The target is the EscF/YscF/HrpA family type III secretion system needle major subunit from Hyphomicrobiales.

Target sequence: MDFGSITSSIGQSVAQSERNVRERMATMNPDDTVDQLRFQLSMSKHTTLLNLNSTIIKAVHDALNGIIRNIA

Starting binder sequence: SKTLEETLLELIEVALAGVATLDEVEAEIEEVVEAEDDDEIEEEKVRKLMKKNNKVVRRNQNEFNRRVKIITDTFLKDLAAELKEALDD

In silico complex, binder last:
Amino acid sequence: MDFGSITSSIGQSVAQSERNVRERMATMNPDDTVDQLRFQLSMSKHTTLLNLNSTIIKAVHDALNGIIRNIA
Amino acid sequence: SKTLEETLLELIEVALAGVATLDEVEAEIEEVVEAEDDDEIEEEKVRKLMKKNNKVVRRNQNEFNRRVKIITDTFLKDLAAELKEALDD
Repeated sequence: MDFGSITSSIGQSVAQSERNVRERMATMNPDDTVDQLRFQLSMSKHTTLLNLNSTIIKAVHDALNGIIRNIA
Repeated sequence: SKTLEETLLELIEVALAGVATLDEVEAEIEEVVEAEDDDEIEEEKVRKLMKKNNKVVRRNQNEFNRRVKIITDTFLKDLAAELKEALDD
């Protein structure tokens, strides 16, 4: 089933974006404005993937609940 | 009509396009940094890119939420009609 592959791919993207944030935080110069922007961009990508992952899970949950309600 | 799998793939494509747009913003930042070889990087250019990043994030989430509602409402309506027809026979 491609459903498991889809959710696993999103989870891998979330994990990678988290690693990117951690690496950027560990190497950045916090007094450098460009490094601050680079870090904020990494956080923005991570937050975007987290929000989209959560939204997709909700969409699947709502679809399954709609199916169950219409059958019962 | 779309299967649930096809519906989820469509939503994922919208989400990944949003991430790709953020990758483009990052590339613009690095081009600005590389063009400023003399260490004098314009804070105003950086701040504008920061605002662009925030706008892109907000627009991507709003568009994704809009697409989610349309796609799932249509899928559930079509499925309910198919189930009702099958049960009425």

All structures and binding outcomes described here are computational predictions, not measurements.

What does F64→R, in the binder's second helix, do to the starting design?

Result: Predicted affinity is about the same. F64 rests against the target's L52 and T55, whereas arginine lies against its N51, and binder T72 gains contact with target A59. The new contacts may offset the lost ones. The starting design remains the parent, the best design so far and the basis for the next.

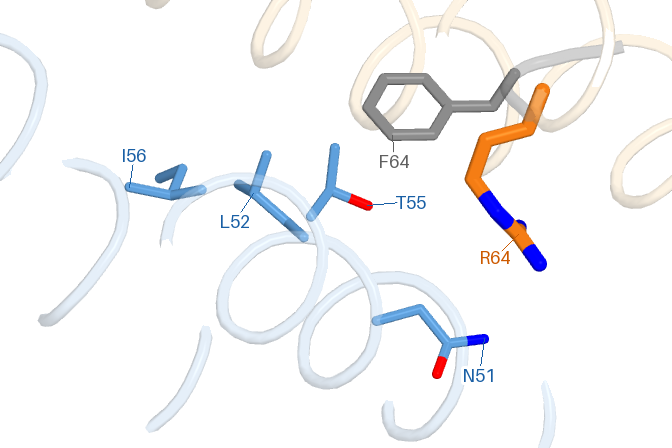
F64→R near target N51, L52, T55 and I56, with the old side chain in gray, the new one in orange and target residues in blue. Dashes in these pictures mark polar contacts in a single prediction; only those that persist from model to model count as bonds in the text.

How does V19→F, in the first helix, fare?

Result: The modelled interface is no better or worse. Valine only grazes target T48 and L49, while phenylalanine presses against both and against K45. The added contact brings no evident benefit, and the substitution is not kept.

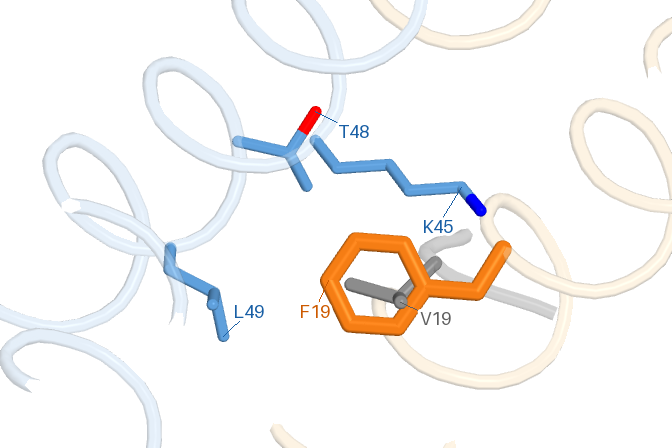
V19→F beside target K45, T48 and L49.

What follows from L76→F in the second helix?

Result: Predicted affinity holds steady. The ring keeps leucine's contact with target A63 and extends to D62, while binder Q61 gains a hydrogen bond to target N51. Either hydrophobic side chain seems adequate here, and the parent stays.

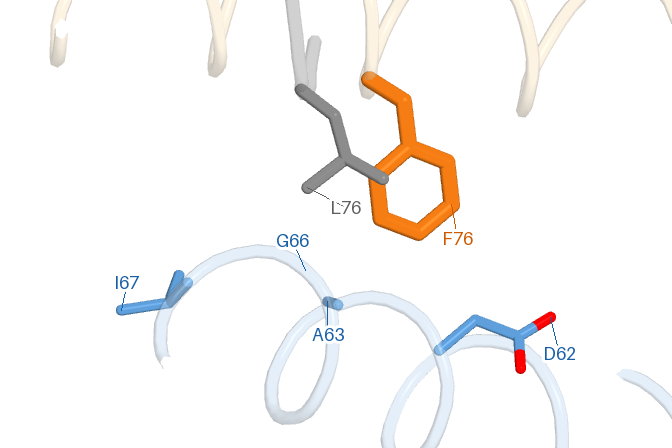
L76→F with target D62, A63, G66 and I67.

Does M50→F, also in the second helix, make a difference?

Result: This design is expected to bind about as well as the parent. Methionine touches target L37, and phenylalanine adds Q36 and Q40. These polar neighbours may offer a hydrophobic ring little reward. M50 is retained.

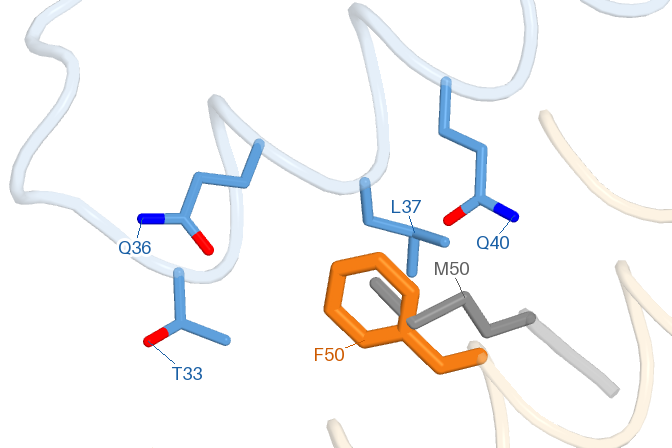
M50→F among target T33, Q36, L37 and Q40.

What happens with N53→H, a turn further along that helix?

Result: Predicted affinity increases greatly. Asparagine contacts only L41 on the target. Histidine fits against L37, Q40 and L41 and forms a hydrogen bond to S44. Its ring offers both a flat face and polar nitrogens, which probably suits a patch where leucines sit beside a hydroxyl group. This design becomes the parent.

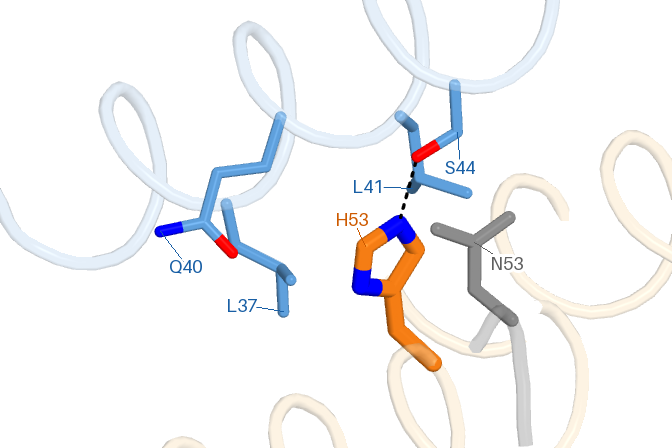
N53→H with target L37, Q40, L41 and S44.

How does the parent respond to A80→N, late in the second helix?

Result: There is little change in predicted affinity. Alanine hardly reaches target N70, whereas asparagine hydrogen-bonds to it, and binder M50 gains contact with target T33. The new bond may only repay the cost of taking two amides away from water. The substitution is set aside.

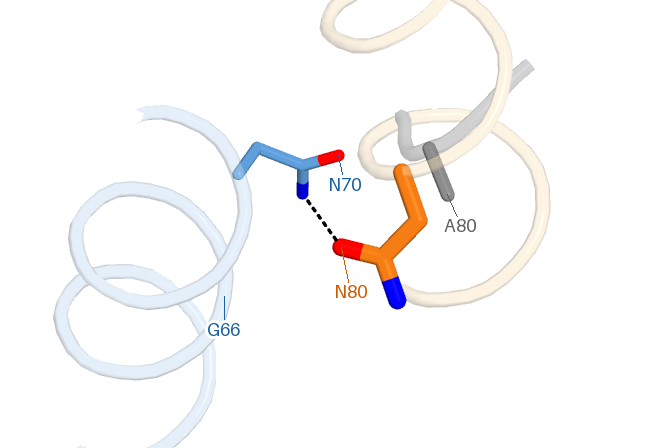
A80→N near target G66 and N70.

What is the effect of V19→L in the first helix?

Result: The design is expected to be a stronger binder. In this parent, valine meets target K45 and T48, and leucine reaches L49 as well. Binder L11, M50 and F75 gain contacts with target T55, T33 and A63, respectively, while binder E5 loses a hydrogen bond to the backbone of target M1.

Phenylalanine at position 19 reaches the same target residues without benefit, so leucine's shape may fit better, although the two were tried in different parents. L19 is carried forward with H53.

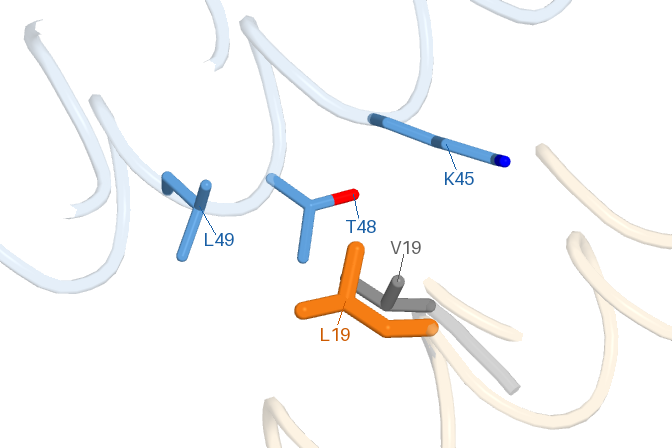
V19→L beside target K45, T48 and L49.

What does E5→W do near the start of the first helix?

Result: Predicted affinity decreases. Glutamate lies against target I6, and tryptophan touches M1 and D2 in addition. The contacts alone do not explain the decline, though such a bulky ring may be awkward to accommodate beside the end of the target chain. The parent keeps E5.

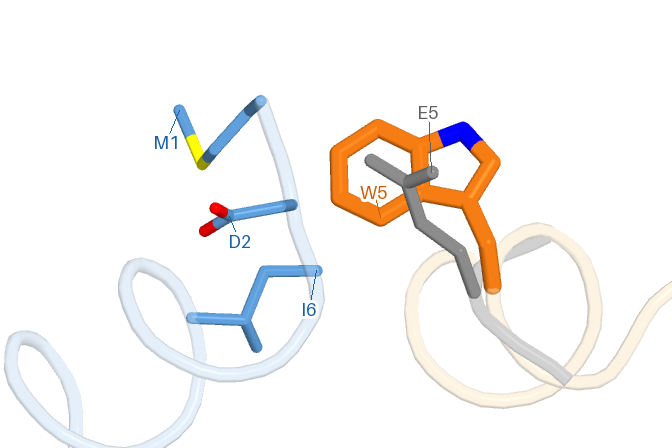
E5→W with target M1, D2 and I6.

How does F64→T, in the second helix, compare with the parent?

Result: The modelled interface deteriorates sharply. Here F64 spans target N51, L52 and T55, while threonine makes no lasting contact. Binder H53 also loses touch with target Q40 and L41, as does binder L8 with target I6. Since arginine is tolerated in the starting design, the likely requirement is enough length to reach the target, which threonine lacks. F64 stays.

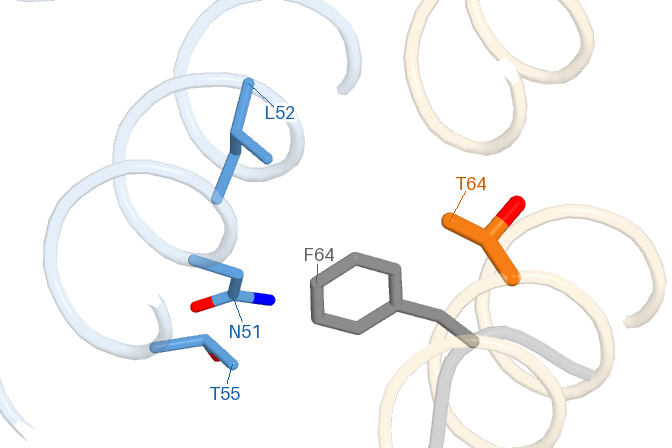
F64→T opposite target N51, L52 and T55.

What about V57→S, in the middle of the second helix?

Result: Predicted affinity is essentially unchanged. Valine and serine both only brush target S44, suggesting that neither contributes much to the interface. The parent is retained.

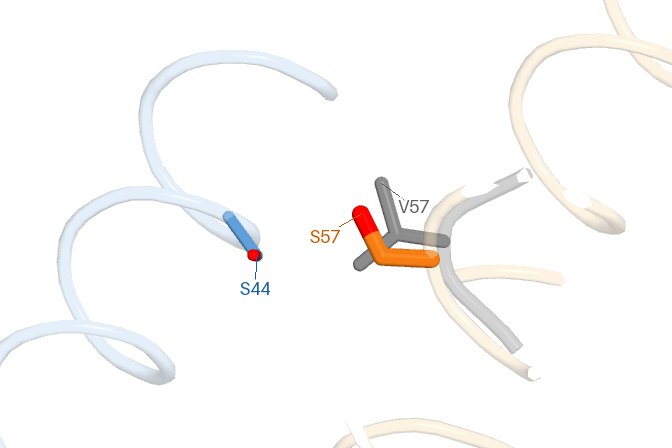
V57→S near target S44.

What comes of I29→R in the first helix?

Result: Predicted affinity is much lower. Isoleucine nestles against target L37 and L41. Arginine contacts V34, L37 and R38 and hydrogen-bonds to the backbone of V34, but it gives up L41 and brings its positive charge close to that of target R38. Repulsion, together with the cost of placing a charge on a hydrophobic patch, probably outweighs the new bond. The substitution is dropped.

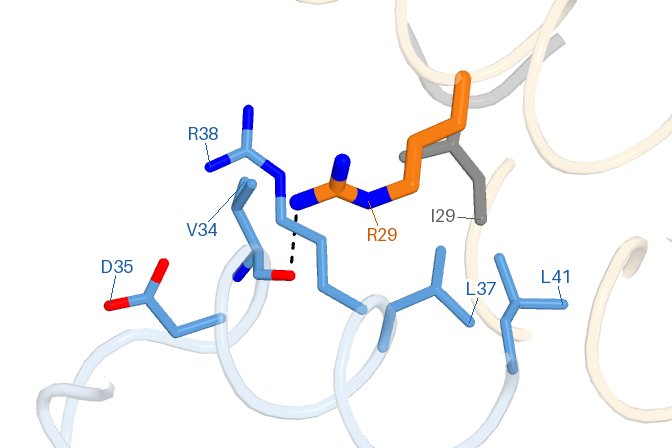
I29→R among target V34, D35, L37, R38 and L41.

Does E5→D, which shortens an acidic side chain in the first helix, matter?

Result: The design is on a par with the parent in predicted affinity. Glutamate's contact with target I6 gives way to one between aspartate and target D2, so that particular contact with I6 appears dispensable. E5 remains.

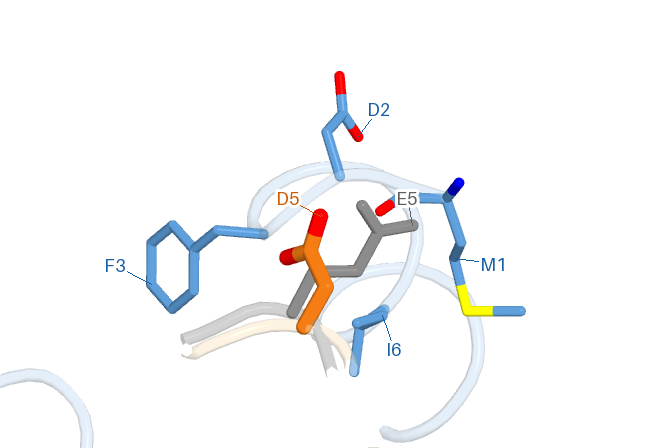
E5→D with target M1, D2, F3 and I6.

How does K84→S, near the binder's C-terminus, turn out?

Result: The modelled interface neither improves nor deteriorates. Lysine has no persistent contact with the target, and serine merely skims its N70. Binder L4 gains contact with target V60, to no clear effect. The parent stands.

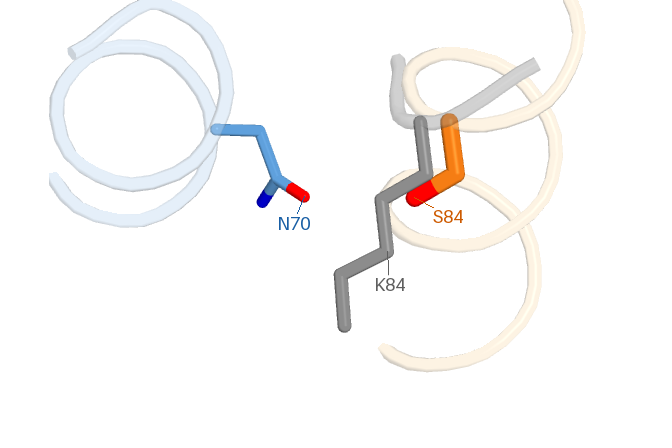
K84→S near target N70.

What does E5→F bring to the first helix?

Result: Predicted affinity stays about level. Phenylalanine keeps the contact with target I6 and adds M1, while binder F64 loses contact with target L52. Position 5 thus seems not to require a charge, and tryptophan's penalty more plausibly reflects its size or shape. The substitution is not adopted.

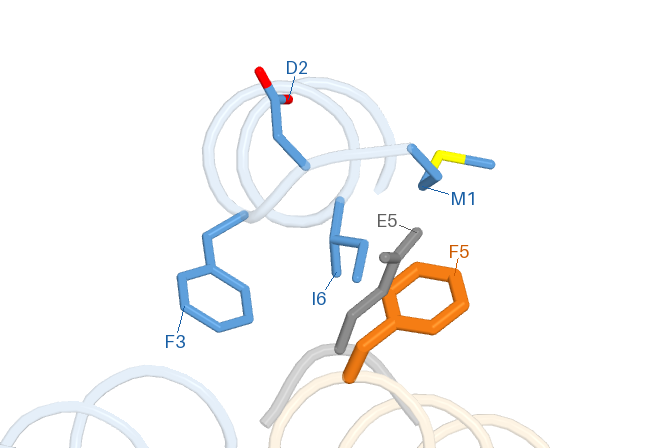
E5→F with target M1, D2, F3 and I6.

What happens with L8→A, a turn further into that helix?

Result: The design is expected to bind much like the parent. Alanine touches target F3, I6 and I56, just as leucine does, and binder L4 and E5 gain contacts with target V60 and D2, respectively. The helix may settle a little to make up for the smaller side chain. L8 is kept.

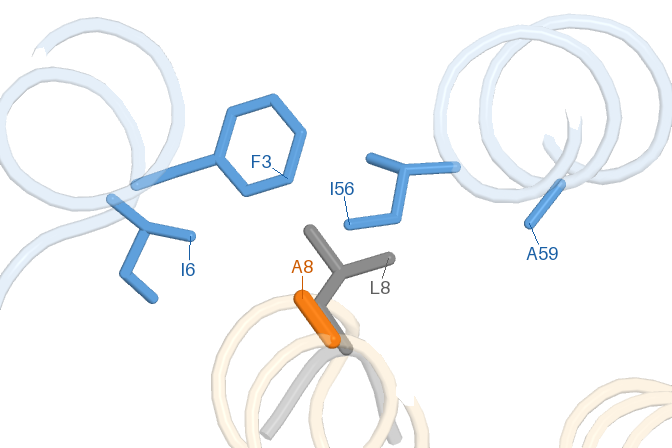
L8→A facing target F3, I6, I56 and A59.

What is the effect of K84→I, at the far end of the second helix?

Result: Predicted affinity hardly moves. Neither lysine nor isoleucine stays in contact with the target, which probably explains why the choice matters so little. Binder E5 picks up a hydrogen bond to the backbone of target M1, with no evident benefit. The parent keeps K84.

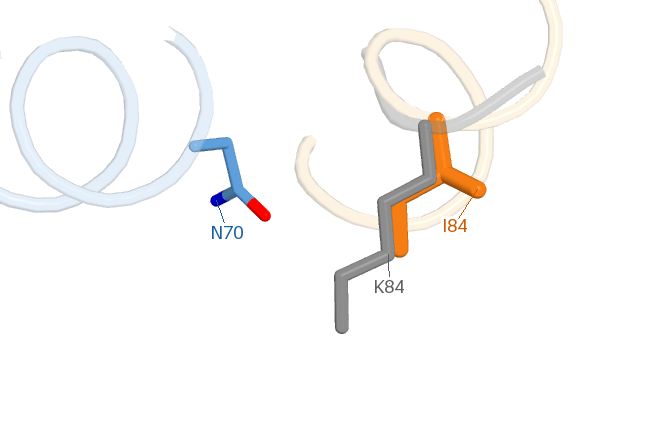
K84→I near target N70.

How do L11→I and I29→L, made together in the first helix, fare?

Result: The modelled interface improves. At binder position 11, contact moves from target T55 to the more hydrophobic I56. At position 29, leucine keeps target L37 and trades L41 for V34 and R38, the same neighbours arginine meets, but without bringing a positive charge. Binder E5 regains its hydrogen bond to the backbone of target M1, and binder E43 now touches and hydrogen-bonds to target T33.

A better hydrophobic fit is a plausible cause, but neither substitution is tested alone, so neither can take the credit. Both are carried forward.

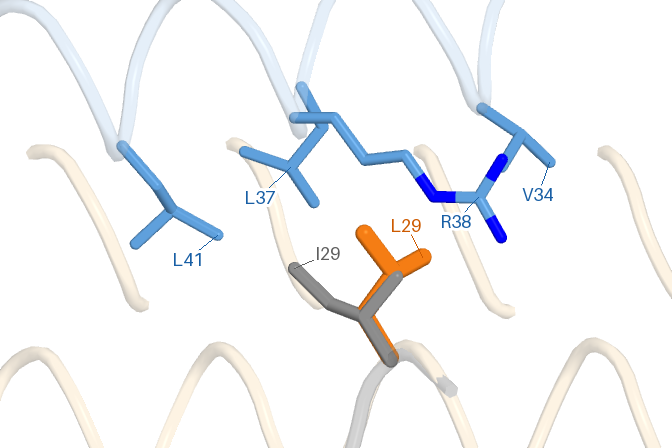
I29→L among target V34, L37, R38 and L41.

This last design is the best overall, carrying L11→I, V19→L, I29→L and N53→H. It is expected to be a much stronger binder than the starting design, and its interface is predicted with confidence.

Final binder sequence: SKTLEETLLEIIEVALAGLATLDEVEAELEEVVEAEDDDEIEEEKVRKLMKKHNKVVRRNQNEFNRRVKIITDTFLKDLAAELKEALDD

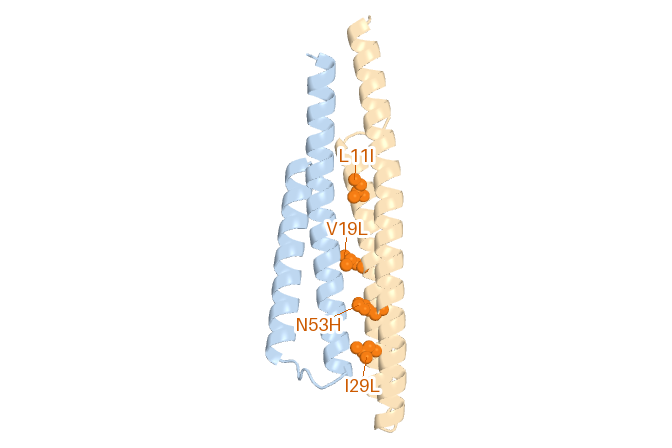
The whole final complex, with the target in pale blue, the binder in pale orange and the side chains that differ from the start as orange spheres.

Against this target, the predictions favor two helices that lay mostly hydrophobic side chains along the target's helical surface from T33 to N70. Three binder positions show the largest effects. Position 53 does best with histidine, which covers target L37, Q40 and L41 while hydrogen-bonding to S44. Position 64 appears to need a side chain large enough to reach the target around N51, L52 and T55, as phenylalanine does. Position 29 suits an aliphatic residue against target L37, with leucine favored when it comes together with isoleucine at binder position 11. Leucine at position 19, against target K45, T48 and L49, gives a further predicted gain. Binder D23 and E26 form modelled salt bridges with target K45, and binder E30 with target R38, though no design tests their importance.

The predictions argue against arginine at binder position 29, next to target R38, a short side chain such as threonine at 64, and tryptophan at 5. They are indifferent to the substitutions tried at 8, 57, 80 and 84, and to phenylalanine at 5, 19, 50 or 76, so extra contact alone is not enough to raise predicted affinity.